The target was a NUDIX hydrolase from Arthrobacter.

Target sequence: MNMEGAGPELAYAWDGPPRLELWTQQVSHNGRSWRQHRLVADNGTPGVVVVGVHGGRFAMVEHWRPAAGRSFLEFPRGFGTPGAGPGRDAAERVLEDAARELREETGLAGTHFRLLGQVWADTSLLAGSASVVTADLCPADTLGPLDGEIDGLRWVDVEEFPRLMASGEIADALTLAAHAHWLAAR

Starting minibinder sequence: SRREREEQAQEILDDAVEAIKEYRKNGGKVTINGRELDFTDDDGEEKFAEFVFSMLAVARYLLLF

This is the structural model for those sequences.
């Protein structure tokens, strides 16, 4: 028995998109009670992280993160699409979200999109996951140039990823977790 | 876009600061985006603190992606 107590209460909602909600619920577990906070995106719609591969190289983006005062080399990612219409399964929607995020951030298209697994970026607060999706990428010129987004694209040899981890150039948690899923699924 | 999410997060943070100023000024009544919220009950300060925490958490989540 994982949860007992009063029903969830909505403490705050931001309409978005994506719609983000902070819920509270009194919970009991192993004789202890506390007030649990849960941050939910679009009714639990998972985000996506895309591990795209072409010619033995990952397509990654450089992302300036002011909080850490540096840029990070990351896999493309974003929030998922809420409110899937009737008849759509969740796995199919995730793959479509991955294709959209890949296109928006890199200008690249892919084939053979596959769900590899899930990652929770913060199990103490976030109710929803990010789905890790891999794809075989098409070369950038196949779809034509993307407005401004290509400037952040960096091709990383899959064999060099461990060295970039060791040097600290790749240090983003969601990127490292997505890579672990990719390695496990080889 | 990431730029849009950064701007949205900053707007939420600015709203949180204004909510704190209004809470102090108006004795627990706060207007956010044209909506009046009442935190004057016995546990109102704790509820207000949770409301502000929730705004910060939402702003942070926008920036995660």
């Amino acid at each position: 028995m994982n949860m007992e107590g009063a029903g969830p209460e909505l403490a705050y909602a931001w309409d978005g998109p994506p719609r983000l909600e902070l819920w509270t619920q009194q919970v009991s577990h192993n004789g202890r009670s506390w007030r649990q906070h849960r941050l939910v995106a679009d009714n639990g719609t998972p985000g996506v992280v895309v591990v795209g591969v072409h010619g033995g190289r990952f397509a990654m983006v450089e992302h300036w993160r002011p909080a850490a005062g540096r840029s990070f080399l990351e896999f493309p990612r974003g929030f998922g699409t809420p409110g899937a219409g009737p008849g759509r399964d969740a796995a199919e929607r995730v793959l479509e979200d991955a294709a959209r995020e890949l296109r928006e951030e890199t200008g690249l298209a892919g084939t053979h999109f596959r769900l590899l697994g899930q990652v929770w970026a913060d199990t103490s607060l976030l109710a929803g996951s990010a789905s890790v999706v891999t794809a075989d990428l098409c070369p950038a010129d196949t779809l034509g140039p993307l407005d401004g987004e290509i400037d952040g694209l960096r091709w990383v040899d899959v064999e060099e990823f461990p060295r970039l981890m060791a040097s600290g150039e790749i240090a983003d948690a969601l990127t490292l977790a997505a890579h672990a899923h990719w390695l496990a699924a080889r | 876009s990431r730029r849009e999410r950064e701007e949205q997060a900053q707007e939420i943070l600015d709203d949180a600061v204004e909510a704190i100023k209004e809470y102090r000024k108006n004795g627990g009544k706060v207007t956010i985006n044209g909506r009046e919220l009442d935190f004057t009950d016995d546990d109102g300060e704790e509820k207000f603190a949770e409301f502000v925490f929730s705004m910060l958490a939402v702003a942070r989540y926008l920036l995660l992606f």

All structures and outcomes described here were predicted computationally, and none was measured in an experiment.

## Step 1: Ala19Leu

Ala19Leu enlarged a residue in the binder's first helix that had no persistent contact with the target. Relative to the starting design, the mutation was predicted to be neutral for binding. Leucine also failed to engage the target, which probably explained the lack of effect. The starting design remained the incumbent.

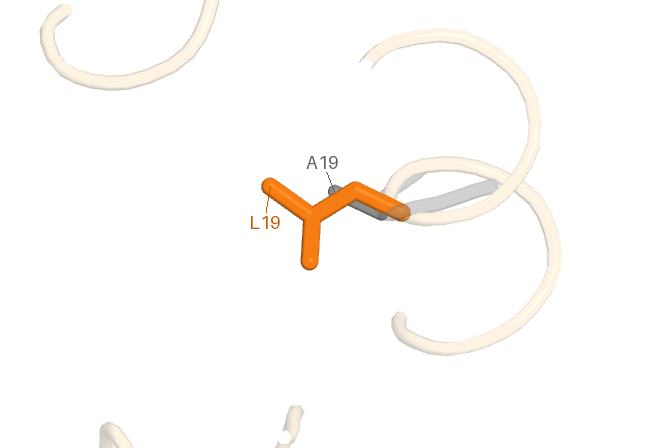
Ala19Leu is shown with the old side chain in gray and the new one in orange; target residues, blue in other close-ups, were too distant to draw. Dashes in these pictures mark polar contacts in a single prediction; a bond that most other predictions lack is treated as absent in the text.

## Step 2: Phe51Leu

Phe51Leu removed an aromatic ring in the binder's second helix that rested against target Tyr12. In silico, the mutation raised affinity, and it was carried forward. Leu51 still touched Tyr12, as did binder Ile12 after the change. Binder Glu11 reached target Trp14, and binder Gln8 hydrogen-bonded to the backbone of target Pro17, although binder Glu50 and Leu62 lost contact with target Ala11 and Trp14, respectively. The smaller side chain may have let the first helix settle closer to the target.

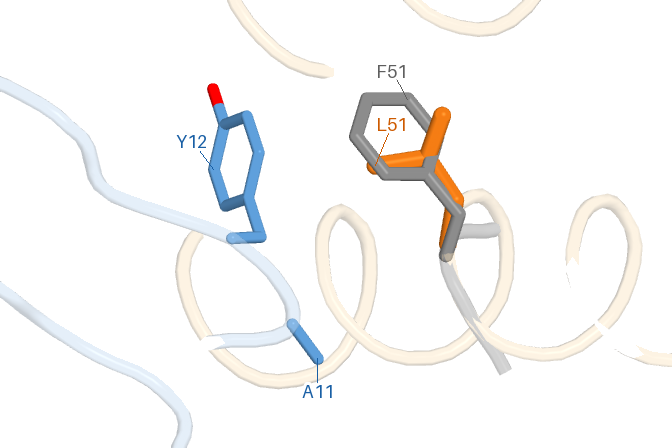
Phe51Leu is shown with target Ala11 and Tyr12.

## Step 3: Ser54Ala

Ser54Ala deleted a hydroxyl from the second helix, where the serine lay against target Leu22. The mutation was expected to improve binding and was retained. Ala54 kept the Leu22 contact, and nearby binder Glu50 gained packing against target Thr24, Arg35 and His37, while binder Tyr61 lost target Ala41. Burying a hydroxyl without a hydrogen-bond partner is costly, so a plain methyl group probably suited this nonpolar spot better.

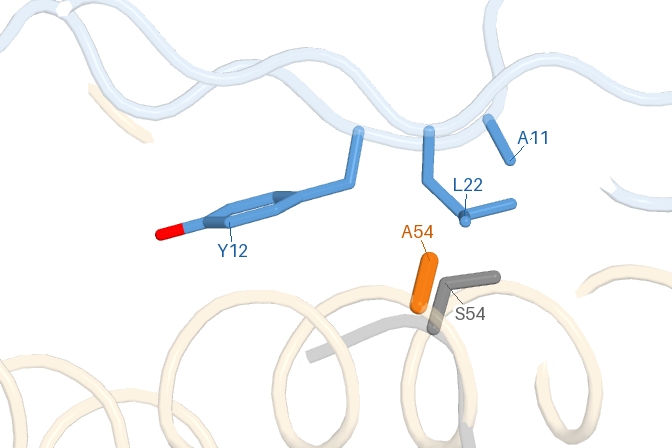
Ser54Ala is shown with target Ala11, Tyr12 and Leu22.

## Step 4: Glu50Tyr

Glu50Tyr replaced a second-helix glutamate that formed a salt bridge with target Arg35, hydrogen-bonded to target His37 and touched target Thr24. The computed verdict was a strong destabilization of binding, and the incumbent stood. Tyr50 contacted target Ala11 and His37 and kept a hydrogen bond to the latter, but the salt bridge was gone. Binder Gln8 and Ile12 also lost their links to target Pro17 and Tyr12. A bulky, neutral ring was apparently a poor substitute for a carboxylate beside arginine.

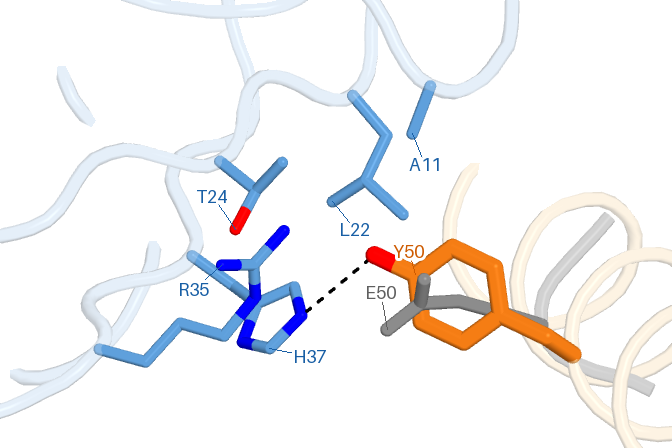
Glu50Tyr is shown with target Ala11, Leu22, Thr24, Arg35 and His37.

## Step 5: Ser1Arg

Ser1Arg altered the binder's N-terminal residue, which only grazed target Asp147 and Glu149. Relative to the incumbent, the mutation was modelled as neutral for binding, and it was not kept. Arg1 formed salt bridges with target Glu101 and Glu104, while other contacts shifted, including the loss of that between binder Arg5 and target Phe79. Ion pairs at a mobile chain end may have repaid little more than the cost of desolvating and ordering them.

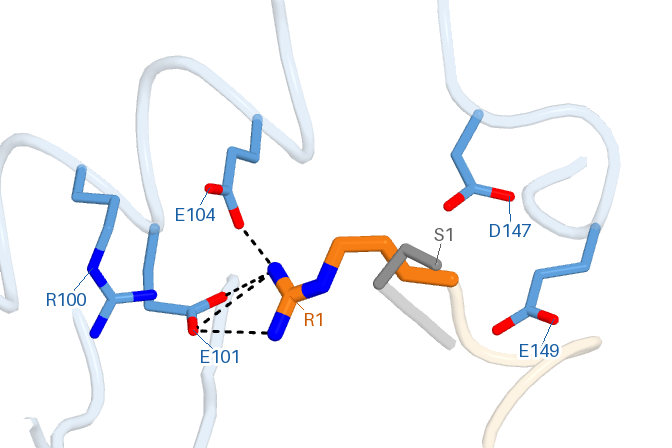
Ser1Arg is shown with target Arg100, Glu101, Glu104, Asp147 and Glu149.

## Step 6: Ala19Val, Ala57Ile and Leu64Phe

Ala19Val, Ala57Ile and Leu64Phe were introduced together. Binder Ala19 had no lasting target contact, and Ala57, in the second helix, only brushed target Leu22 and Leu39. At the end of that helix, Leu64 touched target Leu174 and made backbone hydrogen bonds to target Arg65 and Arg77. In silico, the combination raised affinity, and all three mutations were carried forward.

Val19 stayed off the interface, whereas Ile57 fitted against target Leu22 and Leu125. Phe64 contacted target Ala121 and Leu174 and kept the Arg77 bond, while the Arg65 bond passed to binder Phe65. Fuller nonpolar packing at positions 57 and 64 was a plausible cause, but their contributions were not separated.

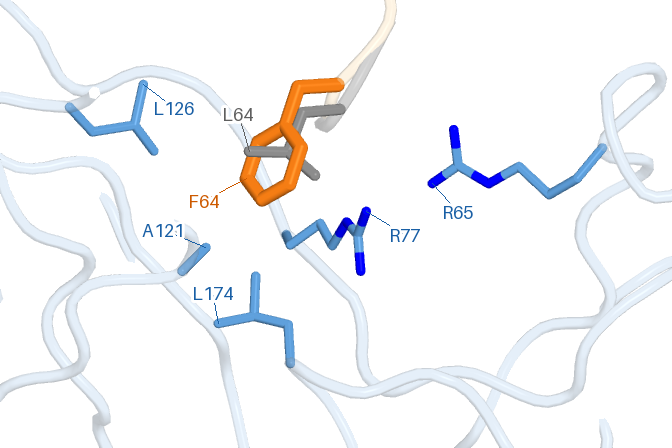
Leu64Phe is shown with target Arg65, Arg77, Ala121, Leu126 and Leu174.

## Step 7: Glu45Lys, Phe53Leu and Phe64Met

Glu45Lys, Phe53Leu and Phe64Met all lay in the binder's second helix. Glu45 had no regular partner on the target, Phe53 leaned on target His37, and Phe64 met target Ala121 and Leu174. The set was predicted to impair binding severely and was discarded. Neither Lys45 nor Leu53 engaged the target. Met64 kept Ala121 and the backbone bond to target Arg77 but lost Leu174, and binder Phe65 lost target Gly47. Removing the aromatic rings probably loosened the interface, although no single mutation could be blamed.

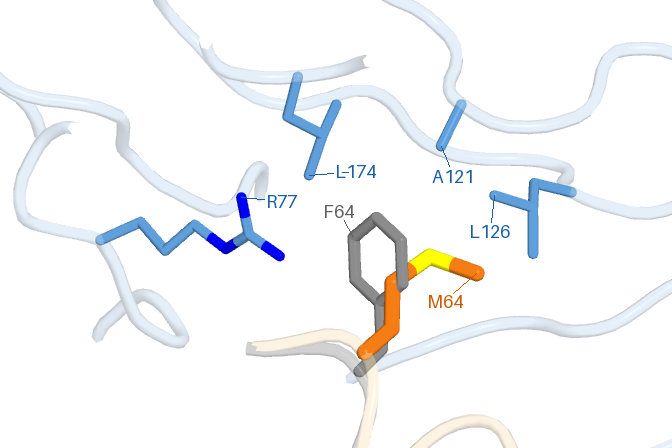
Phe64Met is shown with target Arg77, Ala121, Leu126 and Leu174.

## Step 8: Val58Ile

Val58Ile lengthened a second-helix side chain nestled among target Tyr12, Trp14 and Leu20. The computed verdict was neutral for binding, so valine was retained. Ile58 kept the same partners and also reached target Glu21, and binder Phe53 gained contact with target Leu22. The site seemed to have room for an extra carbon without rewarding it.

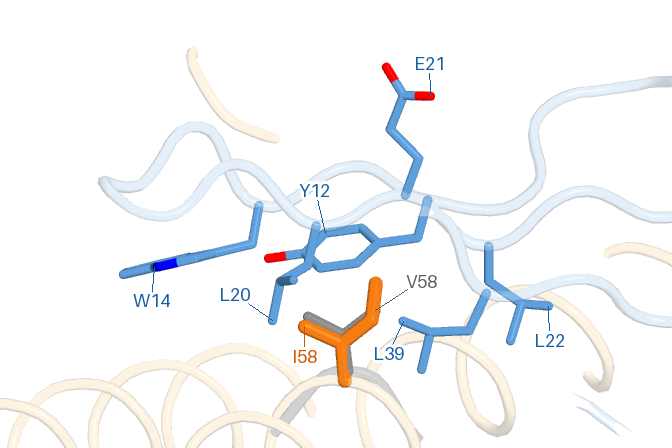
Val58Ile is shown with target Tyr12, Trp14, Leu20, Glu21, Leu22 and Leu39.

## Step 9: Asp41Gly

Asp41Gly removed a charged side chain from a binder loop, at a position with no sustained target contact. Compared with the incumbent, the mutation was predicted to be neutral for binding, and it was dropped. Gly41 made no contact either, suggesting that charge and flexibility here mattered little to the interface.

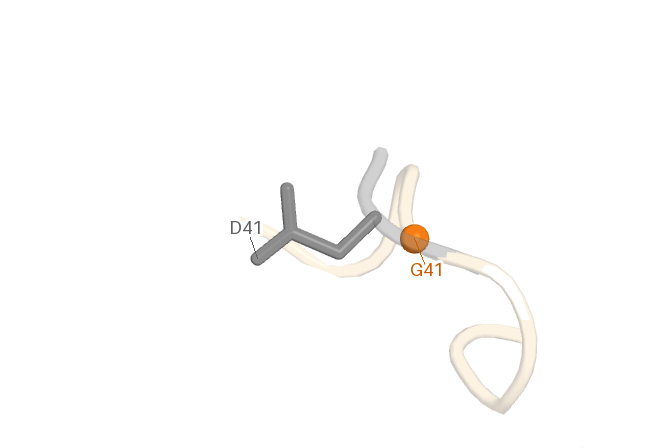
Asp41Gly is shown, with no target residue near enough to draw.

## Step 10: Glu11Tyr

Glu11Tyr placed an aromatic ring in the first helix, where glutamate lay against target Trp14. In silico, affinity was essentially unaltered, and the incumbent stood. Tyr11 touched the same tryptophan and found no further partner, so the ring apparently offered no more than the aliphatic portion of glutamate already had.

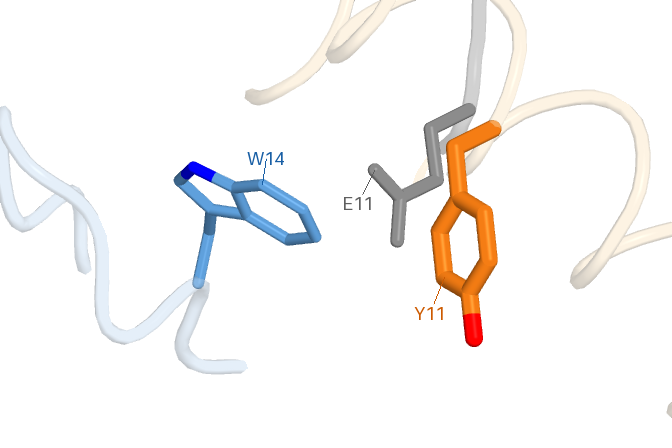
Glu11Tyr is shown with target Trp14.

## Step 11: Ile12Met, Glu50Trp and Ala54Val

Ile12Met, Glu50Trp and Ala54Val spanned both binder helices. Ile12 contacted target Tyr12 and Trp14, Glu50 touched target Thr24 and paired with target Arg35, and Ala54 sat against target Ala11 and Leu22. Together, the mutations were expected to impair binding greatly, and none was kept.

Met12 retained only Trp14, Trp50 touched Leu22 but could form no salt bridge, and Val54 met Tyr12 and Leu22. Binder Glu11, Phe53 and Met55 lost contact with target Trp14, His37 and Tyr12, respectively. The result resembled step 4, consistent with a need for the Arg35 pairing, but crowding at position 54 or poorer packing at position 12 could also have contributed.

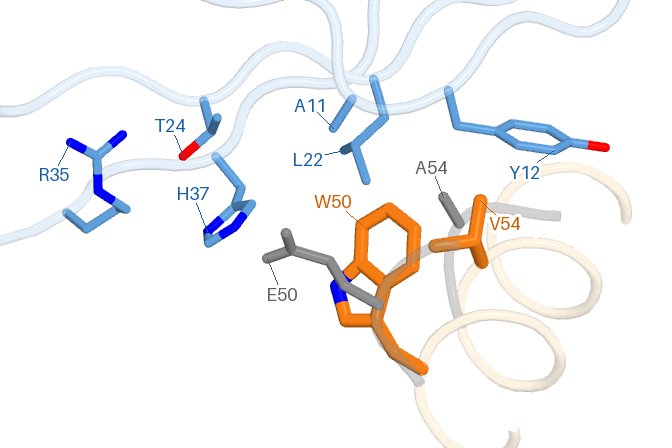
Glu50Trp and Ala54Val are shown with target Ala11, Tyr12, Leu22, Thr24, Arg35 and His37.

## Step 12: Tyr61Leu

Tyr61Leu changed a second-helix residue surrounded by target Leu20, Leu39, Phe79 and Leu126. Relative to the incumbent, the mutation was modelled as highly detrimental to binding, and tyrosine was retained. Leu61 touched the same residues, so its own contacts did not explain the loss. Farther away, binder Gln8, Glu11 and Ile12 lost their links to target Pro17, Trp14 and Tyr12, respectively. Leucine may have underfilled the pocket and shifted how the binder sat.

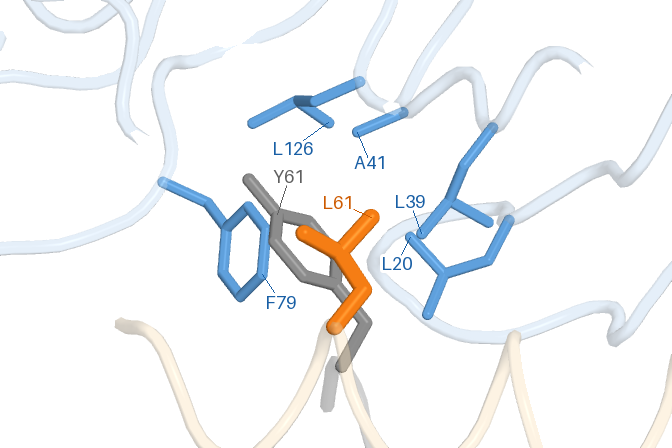
Tyr61Leu is shown with target Leu20, Leu39, Ala41, Phe79 and Leu126.

## Step 13: Glu6Arg, Ile32Leu and Arg60Asn

Glu6Arg in the first helix, Ile32Leu in the first strand and Arg60Asn in the second helix each replaced a binder residue without a persistent target contact. The computed verdict was that the set stabilized binding, and it was carried forward. Of the new residues, only Leu32 reached the target, at Tyr12. The backbone of binder Phe64 gained a hydrogen bond to target Arg65, while binder Val58 lost target Trp14. Better burial of Tyr12 may have helped, but indirect effects of the two charge changes could not be excluded.

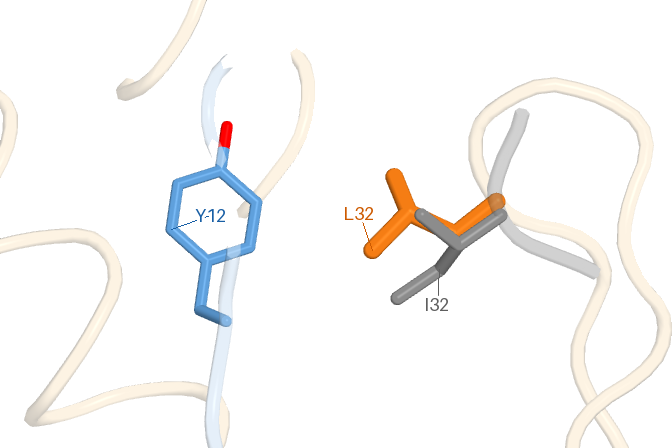
Ile32Leu is shown with target Tyr12.

## Step 14: Met55Leu

Met55Leu introduced a branched side chain where a second-helix methionine rested on target Tyr12. Compared with the incumbent, the mutation was predicted to be detrimental to binding, and it was rejected. Leu55 still touched Tyr12, now joined by binder Ala54, but binder Glu11 lost target Trp14. These shifts offered no clear explanation; the longer, more flexible methionine may have fitted the ring better.

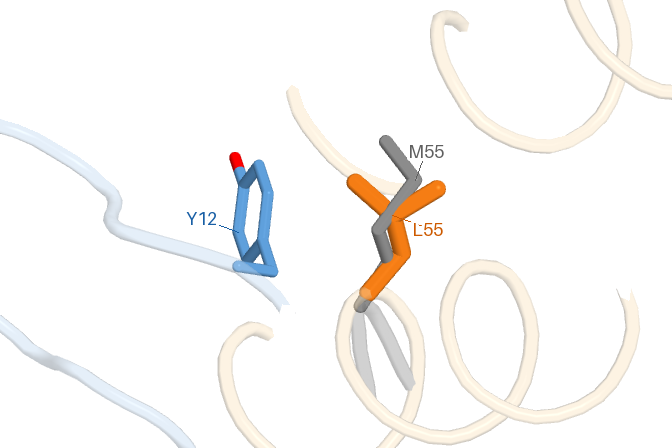
Met55Leu is shown with target Tyr12.

## Step 15: Glu11Gln

Glu11Gln neutralized the first-helix glutamate that lay against target Trp14. In silico, the mutation left affinity about the same, and it was not adopted. Gln11 preserved that contact, and binder Glu50 added packing against target Arg35. Together with step 10, this suggested that position 11 did not need a negative charge.

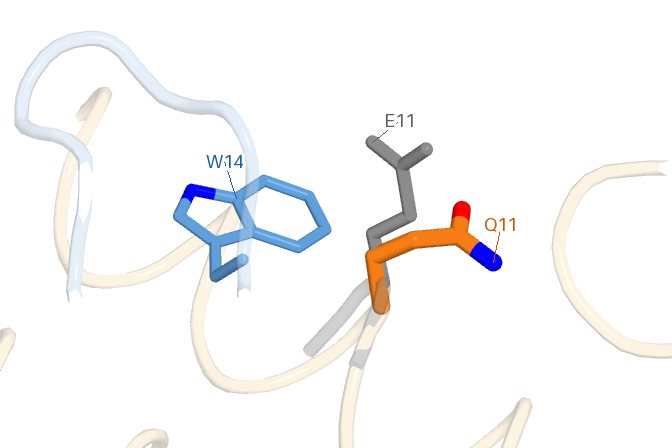
Glu11Gln is shown with target Trp14.

## Resulting design and target preferences

The best design overall emerged from step 13 and was predicted to bind far better than the starting design. It carried Glu6Arg, Ala19Val, Ile32Leu, Phe51Leu, Ser54Ala, Ala57Ile, Arg60Asn and Leu64Phe.

Final sequence: SRRERREQAQEILDDAVEVIKEYRKNGGKVTLNGRELDFTDDDGEEKFAELVFAMLIVANYLLFF

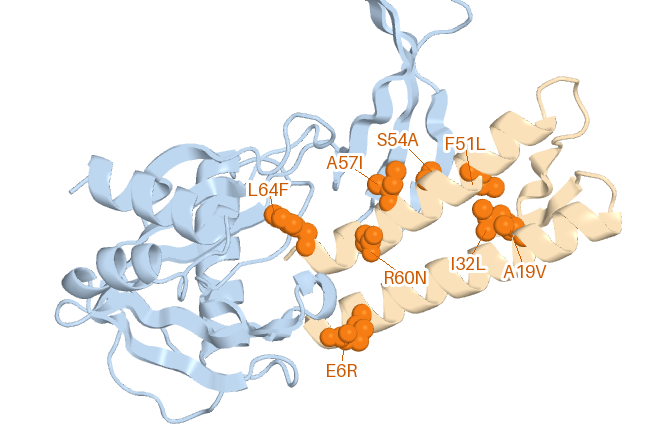
The final complex is shown with the target in pale blue, the binder in pale orange and the side chains that differ from the start as orange spheres.

The predictions favored aromatic side chains near the binder's C terminus. The clearest case was Tyr61, among target Leu20, Leu39, Phe79 and Leu126. Binder Phe64, against target Ala121 and Leu174, was supported only by combined mutations, as was Ile57, whose contacts did not persist in the final model. Binder Phe65, never varied, lay against a patch including target Gly47, Phe79 and Ala130, and the binder's terminal backbone hydrogen-bonded to target Arg65 and Arg77.

Around target Tyr12, the models favored a nonpolar cluster of binder Ile12, Leu32, Leu51, Met55 and Val58, with leucine preferred to phenylalanine at 51 and methionine to leucine at 55. They also favored alanine over serine at binder position 54, facing target Leu22, and glutamate at 50, paired with target Arg35. The single mutations tried at binder positions 1, 11, 19, 41 and 58 made little predicted difference. By these predictions, the changes to avoid were an aromatic residue in place of Glu50, leucine at 55 or 61 and, less certainly, removal of the rings at 53 and 64.